Mutating a helical minibinder against an Ipomoea dirigent-like protein

The target is dirigent protein 22-like from Ipomoea, possibly just one domain of it.

Target sequence: MASYSFKLTVIFILATVTCSSSAAHDQLKETTISLYFQDYSGGPNATVMQVNRGGVSDDGALKFFEFGSLFVTDDPITEEFDSGSAEVARGQGLYVTSALDGKIAHVVISVVFTGGEYSGSTLQIQGASPQLEKVREVSVVGGTGIFRFARGYATFETVHFNFENHLAVIQFNATVQHY

Starting 74-residue binder: SKELEAELYFLFMLLEYYLQLMKKLKKKINNEPDGSPDRKKDEKRYDKAEKEADDVADKIEKVMKEMKEEEKKQ

Co-folded model of the target and the binder:
């Protein structure tokens, strides 16, 4: 027991020294971010457009599950669930239905901070989004400004839908490592 | 509730997926020879998708009833 405990203590000391040596140049941080995308899939304030073959169909329907459908999006991102709360970022980019069975959208989205503590910085979000799951995990593949060299993961979860104005409120939770 | 609205949205996405799958399979089946192994396989896949769509439609009705009952209590 004492010999085993002593070995565990030495291992923890070595890990601490290794971490301190790495931090001597730049200290790695871990930041958690919880924000809300306000996504309008239709109506006069739509923030999503299907672009291939000249855009959306004649009836305005988005073909989310057709292999090869390409969408452009520009969503306000708010601090709180309520769409009238402070806008602190824009979610801008594209996604494509990239599975033959229609279940996966490959997303490439920039979170462009326009307000709050991260204003002027970006996070770059990419991954295979499983569109028929309630919680969809993707990667944080980089960033700019305060998030230079960022890496991590994020989830999208649709937490509300308003059928009158086609608003989906999507909770975005990111865990980001950066310097 | 907001939870029921999010669930209803998710169920409509599932329903749209299965209806699109059924359309795709119907077109494929129409171009396959009668009695062929591929046609029989695709007909089974169509029947499965139809059952899933019916199950989702039943869940939609249930959620819509729950939302109506919530509205009356408010």
């Amino acid at each position: 027991m004492a010999s085993y405990s002593f070995k565990l203590t030495v291992i923890f000391i070595l890990a601490t020294v290794t971490c301190s040596s790495s931090a001597a140049h730049d200290q790695l941080k871990e930041t958690t971010i919880s924000l809300y995308f306000q996504d309008y899939s239709g109506g006069p304030n739509a923030t999503v457009m299907q672009v291939n073959r000249g855009g959306v169909s004649d009836d305005g329907a988005l073909k989310f599950f057709e292999f090869g459908s390409l969408f452009v999006t520009d969503d306000p991102i708010t601090e709180e669930f309520d769409s009238g709360s402070a806008e602190v970022a824009r979610g801008q980019g594209l996604y494509v239905t990239s599975a033959l069975d229609g279940k996966i959208a490959h997303v490439v989205i920039s979170v462009v901070f326009t307000g709050g503590e991260y204003s002027g910085s970006t996070l770059q979000i990419q991954g295979a989004s499983p569109q028929l799951e309630k919680v969809r995990e993707v990667s944080v593949v980089g960033g700019t400004g305060i998030f230079r060299f960022a890496r991590g993961y994020a989830t999208f979860e649709t937490v509300h839908f308003n059928f009158e104005n086609h608003l989906a409120v999507i909770q975005f939770n990111a865990t980001v490592q950066h310097y | 509730s907001k939870e029921l609205e999010a669930e209803l949205y998710f169920l409509f996405m599932l329903l749209e997926y299965y209806l699109q799958l059924m359309k795709k399979l119907k077109k494929k089946i129409n171009n396959e020879p009668d009695g062929s192994p591929d046609r029989k396989k695709d007909e089974k896949r169509y029947d499965k998708a139809e059952k899933e769509a019916d199950d989702v439609a039943d869940k939609i009705e249930k959620v819509m009833k729950e939302m109506k009952e919530e509205e009356k209590k408010q």

The site combines a target strand, T158 to F161, with loops carrying F65 to F67, F81, L100 to K103, Q131, L132 and F163. The binder lays its first helix across this surface. Structures and binding effects are all computational predictions, with no experimental measurement behind them. Each mutant is built on and compared with the reference, the best design up to that point.

1. The interaction made by Y17F is predicted to gain strength over the starting design. Binder Y17, in helix 1, rests against target F65, K103 and L132 and hydrogen-bonds to the target D101 backbone. Phenylalanine keeps the packing and gives up the bond. In these largely nonpolar surroundings, the hydroxyl may cost more to strip of water than its bond repays. Y17F becomes the reference.

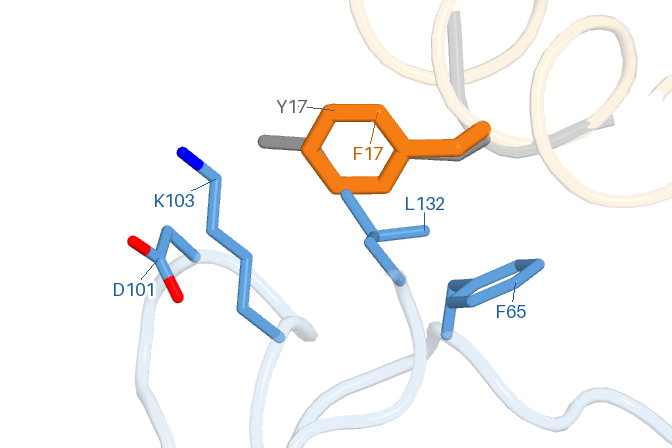
Y17F beside target F65, D101, K103 and L132, with the old side chain gray, the new one orange and target residues blue. The close-ups each come from a single predicted structure, whose polar contacts are dashed; the description keeps to bonds found in a majority of the models.

2. K2I+E7D+Y9F+F10N appears neutral for predicted binding. Binder position 2 shifts from target F81 to V159, D7 preserves the salt bridge to target K134, and F9 still lies against target T158 and F161. N10 trades aromatic packing on target L132 and E133 for a hydrogen bond to the L132 backbone, while binder L8 loses target F163. Small gains and losses may cancel. The reference stays.

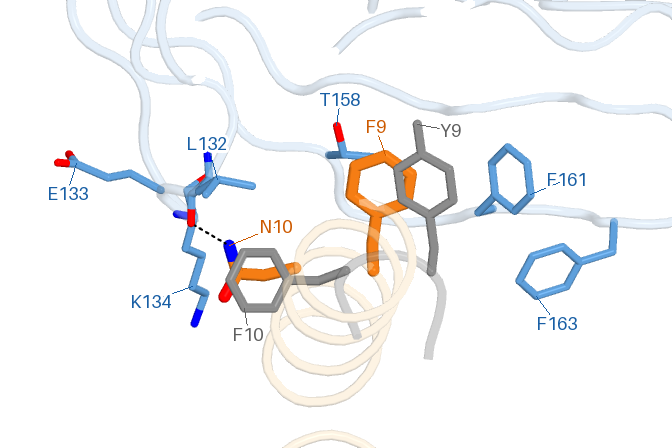
F10N and Y9F with target L132, K134, T158 and F161.

3. The sequence containing K2R+A6L is predicted to bind much more tightly. Binder A6 reaches only target V159, whereas leucine spans T158, V159 and H160. Binder R2 keeps lysine's contact with target F81 and adds H160. Binder E5 loses its hydrogen bond and packing with target H160, and binder E7 its salt bridge to target K134. Fuller coverage of the strand seems to outweigh these losses, though neither mutation is tested alone. Both are carried forward.

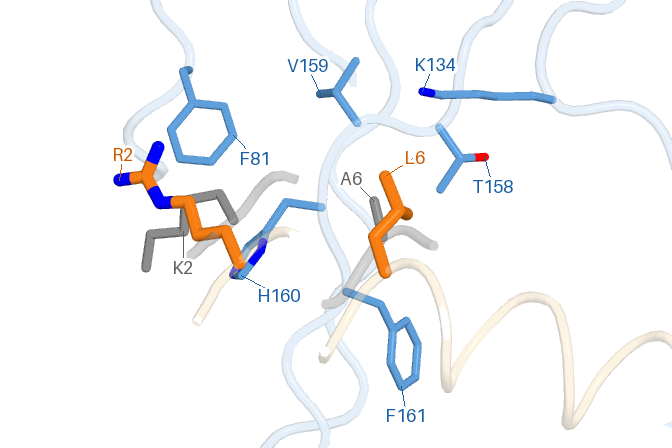
A6L and K2R with target F81, T158, V159 and H160.

4. Once F17Q is made, the predicted interaction is severely undermined. The mutant cannot be placed reliably on the target, so its contacts are unknown. It lacks the binder ring that sits among target F65, K103 and L132, and a flexible polar amide is probably a poor substitute there. F17 stays.

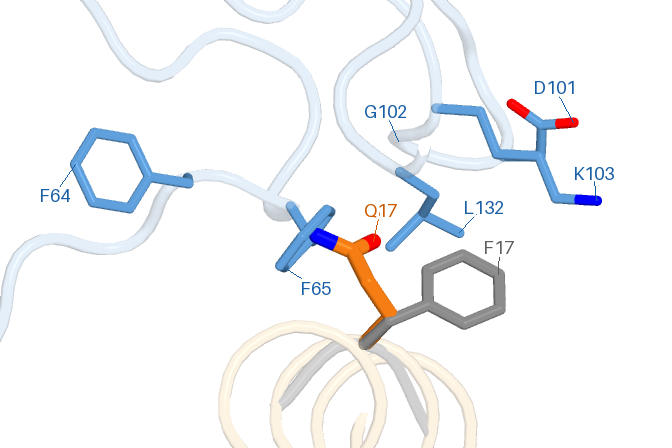
F17Q laid onto the reference's pose, near target F65, K103 and L132.

5. R2I+L6Q+M13W+E16L gives a large loss of predicted affinity. Binder I2 only grazes target V159, in place of arginine's contacts with F81 and H160, and Q6 keeps just V159 of leucine's footprint. Binder W13 extends from target F65 to F64 and Q131, hydrogen-bonding to the Q131 backbone. Binder L16 stays on target F65, and binder E5 regains its bond to target H160. Thinner coverage of the strand is a plausible cause, but the tryptophan could also fit badly despite its added contacts. The reference stands.

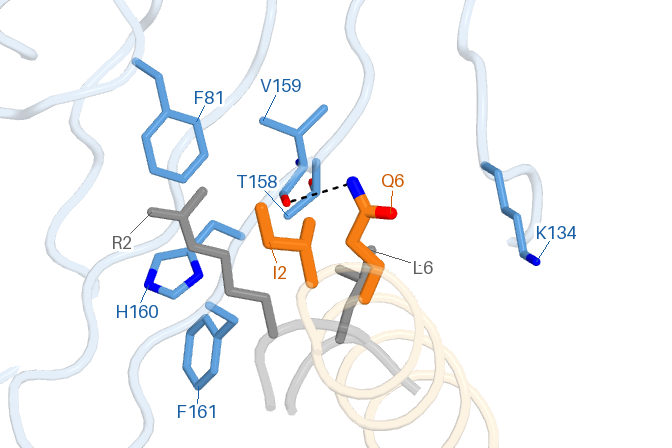
L6Q and R2I with target F81, T158, V159 and H160.

6. The interaction made by Q20Y keeps the predicted strength of the reference. Like the glutamine, binder Y20 lies against target F65 and E66, and it adds a hydrogen bond to the target F67 backbone. Binder F10 also picks up target T158. The extra contacts bring no clear benefit, and Q20 remains.

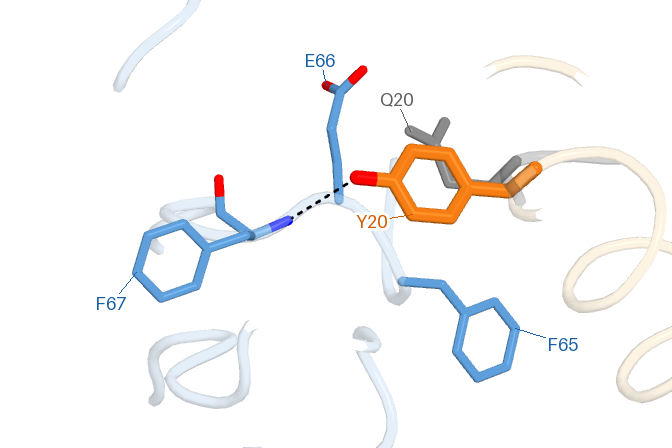
Q20Y beside target F65, E66 and F67.

7. Y9F+D38A appears to make no difference to modelled binding. Either ring at binder position 9 meets target T158 and F161, which suggests that the hydroxyl is dispensable. Binder position 38, in helix 2, has no lasting target contact with either side chain. Binder F10 again gains target T158. Neither mutation is kept.

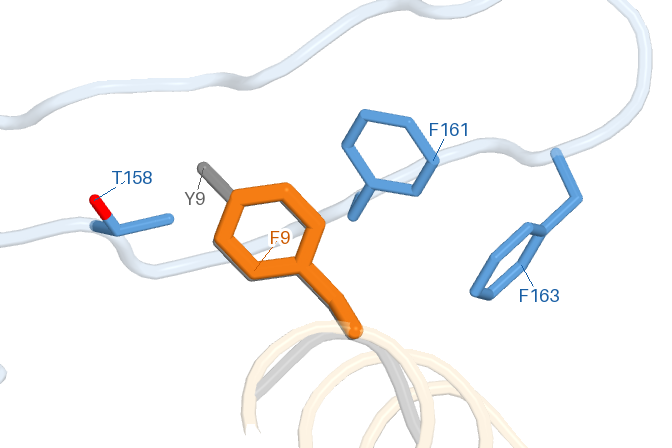
Y9F with target T158, F161 and F163.

8. The sequence containing R2E+E5D+L6V+L14F is predicted to bind about as tightly as the reference. Binder E2 gives up target F81 but hydrogen-bonds to H160. V6 holds target V159 and H160 and exchanges T158 for K134. D5 is as marginal as E5, F14 takes over leucine's contact with target L132, and binder F10 gains target L132, E133 and T158. In this combination, a smaller nonpolar residue at 6 and a reversed charge at 2 are tolerated. The reference is unchanged.

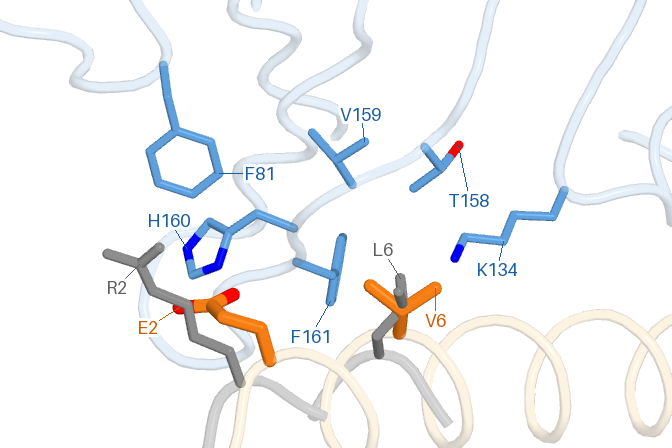
L6V and R2E with target F81, K134, V159 and H160.

9. With E5D+E16N in place, the predicted interaction is preserved. Binder position 5 only brushes target H160, F161 and F163, before and after shortening. Binder N16 touches target F65 as the glutamate does, so a negative charge seems unnecessary there. The mutant is not adopted.

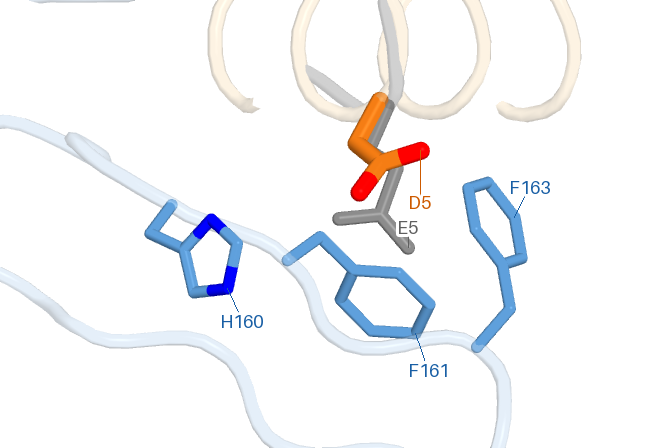
E5D near target H160, F161 and F163.

10. R2L+L6Q+M13F+E16V brings a steep drop in predicted affinity. No dependable bound arrangement emerges. The mutations replace the binder residues covering target F81 and T158 to H160, along with M13 and E16 beside target F65. As in mutant 5, a polar residue at 6 accompanies an aliphatic one at 2 and an aromatic one at 13, so their effects cannot be separated. The reference holds.

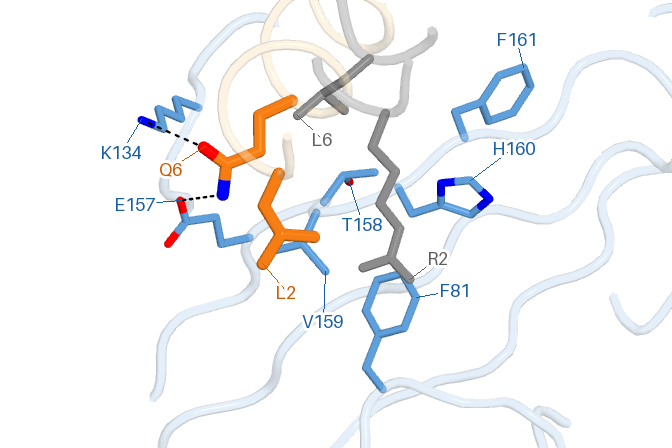
L6Q and R2L with target F81, T158, V159 and H160.

11. The interaction made by E5L+E16W loses predicted strength against the reference. Binder L5 settles against target F163, where glutamate is only marginal, and W16 reaches past target F65 to L62 and F64. Meanwhile binder L14 loses target L132. The added contacts do not explain the loss, although the bulky indole may nudge the helix out of its preferred position. Both mutations are dropped.

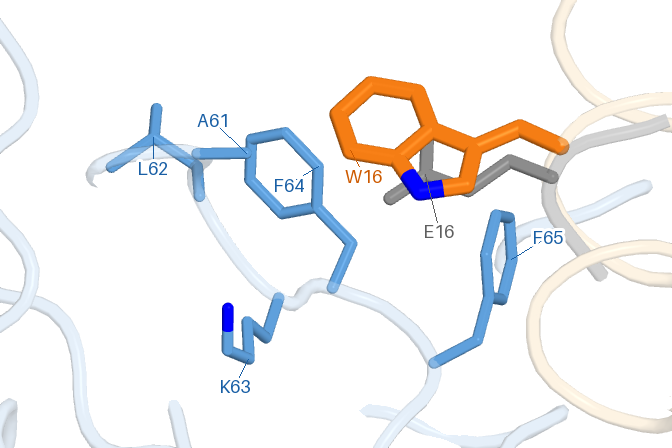
E16W beside target L62, F64 and F65.

12. R45E appears neutral in the binding prediction. Binder position 45 is in helix 2 and makes no persistent target contact with either charge, which probably explains the indifference. Binder F10 gains target T158, as it does in several unrelated mutants. R45 stays.

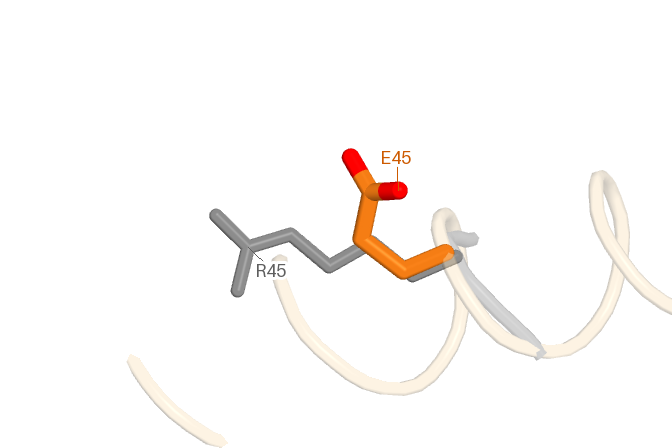
R45E, with no target residue close enough to be drawn.

13. The sequence containing L14K is expected to bind with essentially unchanged tightness. Binder L14 leans on target L132, while lysine hardly reaches it, and binder F10 once more adds target T158. The leucine contact therefore looks peripheral. The mutation is not carried forward.

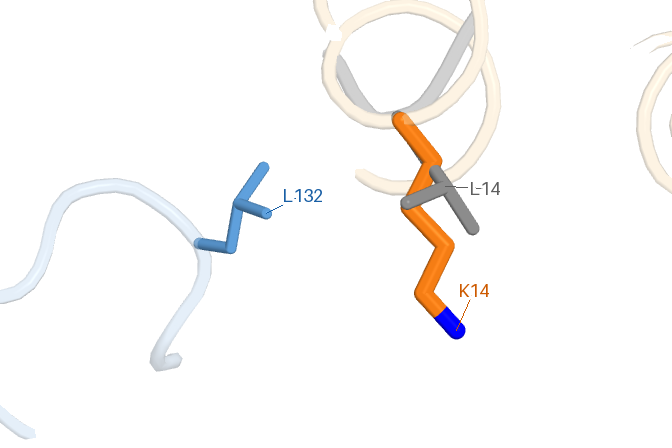
L14K next to target L132.

14. Once F10E is made, the modelled interaction stays at the level of the reference. Binder F10 lies against target K134, and glutamate turns this into a salt bridge, while binder L6 loses target H160. The charges are complementary, but an exposed ion pair competes with water and may be worth no more than the packing it replaces. F10 remains.

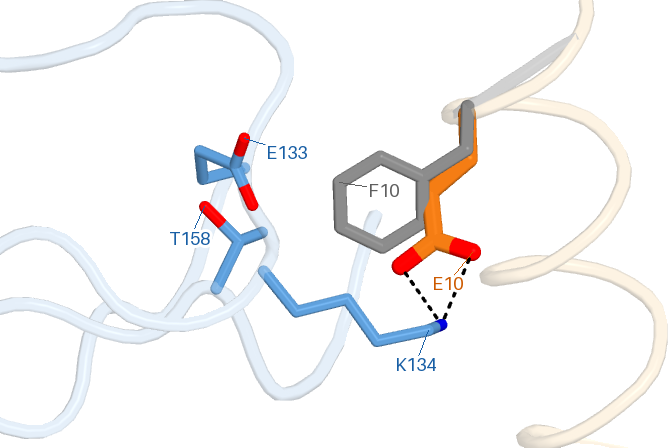
F10E with target E133, K134 and T158.

15. R2I+L6W+L14V+Q20N gives a large fall in predicted affinity. The model finds no trustworthy placement for this mutant. Tryptophan may be too bulky where binder L6 meets target T158 to H160. However, the binder side chains facing target F81, L132 and E66 change too, so the cause is unresolved. The reference is retained.

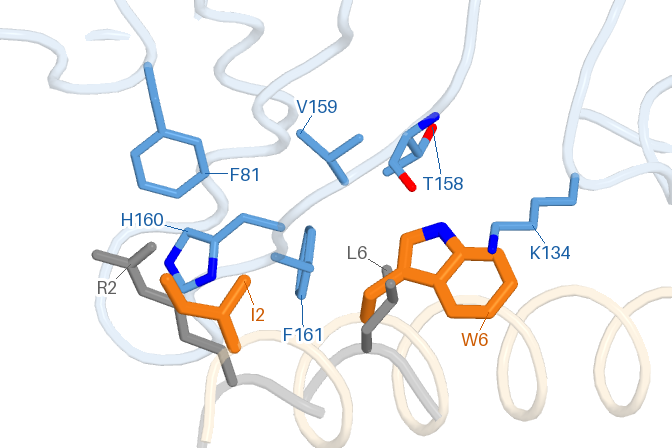
L6W and R2I with target F81, T158, V159 and H160.

16. The interaction made by E5D+Q20Y+K24Y+K48E is predicted to gain strength over the reference. Binder Y20 keeps target F65 and E66, extends to D101 and G102, and hydrogen-bonds to the backbones of F67 and L100. Binder position 24 exchanges lysine's bond to the target L100 backbone for ring packing against that residue. D5 now rests against target F163, binder F10 moves from target K134 to T158, and position 48 in helix 2 stays clear of the target. Since Q20Y alone is neutral, Y24 may help seat Y20 between the loops, but no mutant isolates that effect. All four mutations enter the reference.

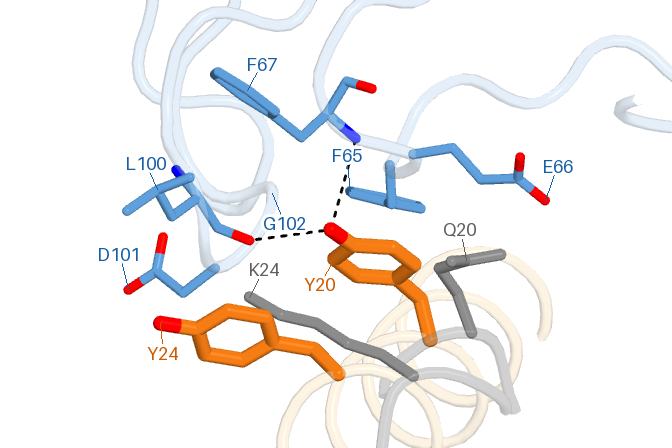
Q20Y and K24Y with target F65, E66, F67, L100, D101 and G102.

17. D5N+E16M+F17Y+V56T appears to compromise predicted binding. Binder N5 slips to marginal contact with target H160, F161 and F163. Binder R2 loses target H160, and binder F10 regains target K134. M16 stays on target F65, and position 56 in helix 2 remains off the interface. Binder Y17 matches phenylalanine's contacts but does not recover the bond to target D101. An unsatisfied hydroxyl would fit the result of mutant 1, though the other mutations may contribute. The reference stays.

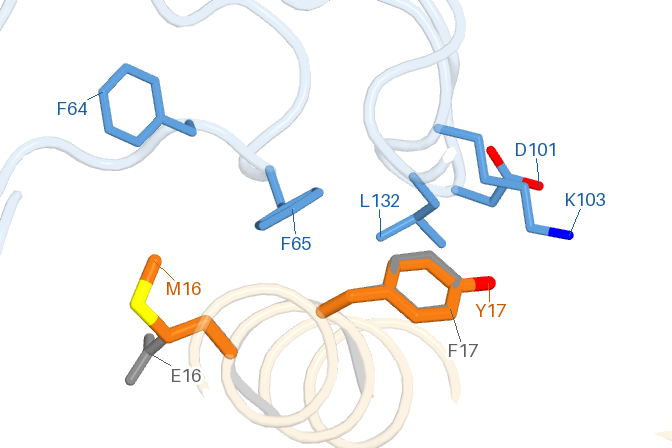
F17Y and E16M with target F65, D101, K103 and L132.

The best design is mutant 16, which carries K2R+E5D+A6L+Y17F+Q20Y+K24Y+K48E relative to the start. It is predicted to bind far better than the starting design, and its interface is modelled with confidence.

Final sequence: SRELDLELYFLFMLLEFYLYLMKYLKKKINNEPDGSPDRKKDEKRYDEAEKEADDVADKIEKVMKEMKEEEKKQ

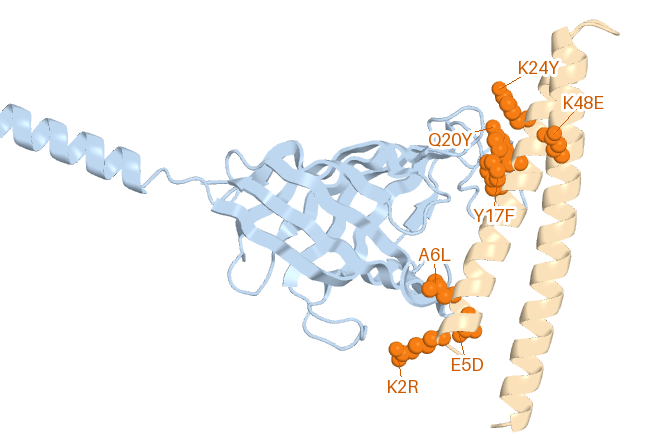
The final complex, with the target pale blue, the binder pale orange and side chains that differ from the start as orange spheres.

The predictions favor a helix that covers both the target strand and the F65 and L100 loops with largely nonpolar contacts. The clearest preference is phenylalanine at binder position 17, among target F65, K103 and L132. Tyrosine does less well there, and glutamine much worse. At the strand, they favor a medium-sized nonpolar residue at binder 6, leucine or possibly valine, together with arginine at 2 reaching target F81 and H160. At the loops, they favor tyrosines at binder 20 and 24, as part of a set that includes D5 and E48.

Either tyrosine or phenylalanine serves at binder 9, against target T158 and F161. Binder L8 and F12 cover target F163 but are never varied. Binder positions 10 and 14 accept charged residues, and the tested helix 2 positions show no sign of mattering.

Besides a polar amide at binder 17, the predictions caution against glutamine or tryptophan at 6, especially with an aliphatic residue at 2, and against aromatics at 13 and hydrophobic residues at 16. The evidence at 2, 6, 13 and 16 comes only from combined mutations. An added hydrogen bond, salt bridge or larger side chain does not by itself promise better predicted binding.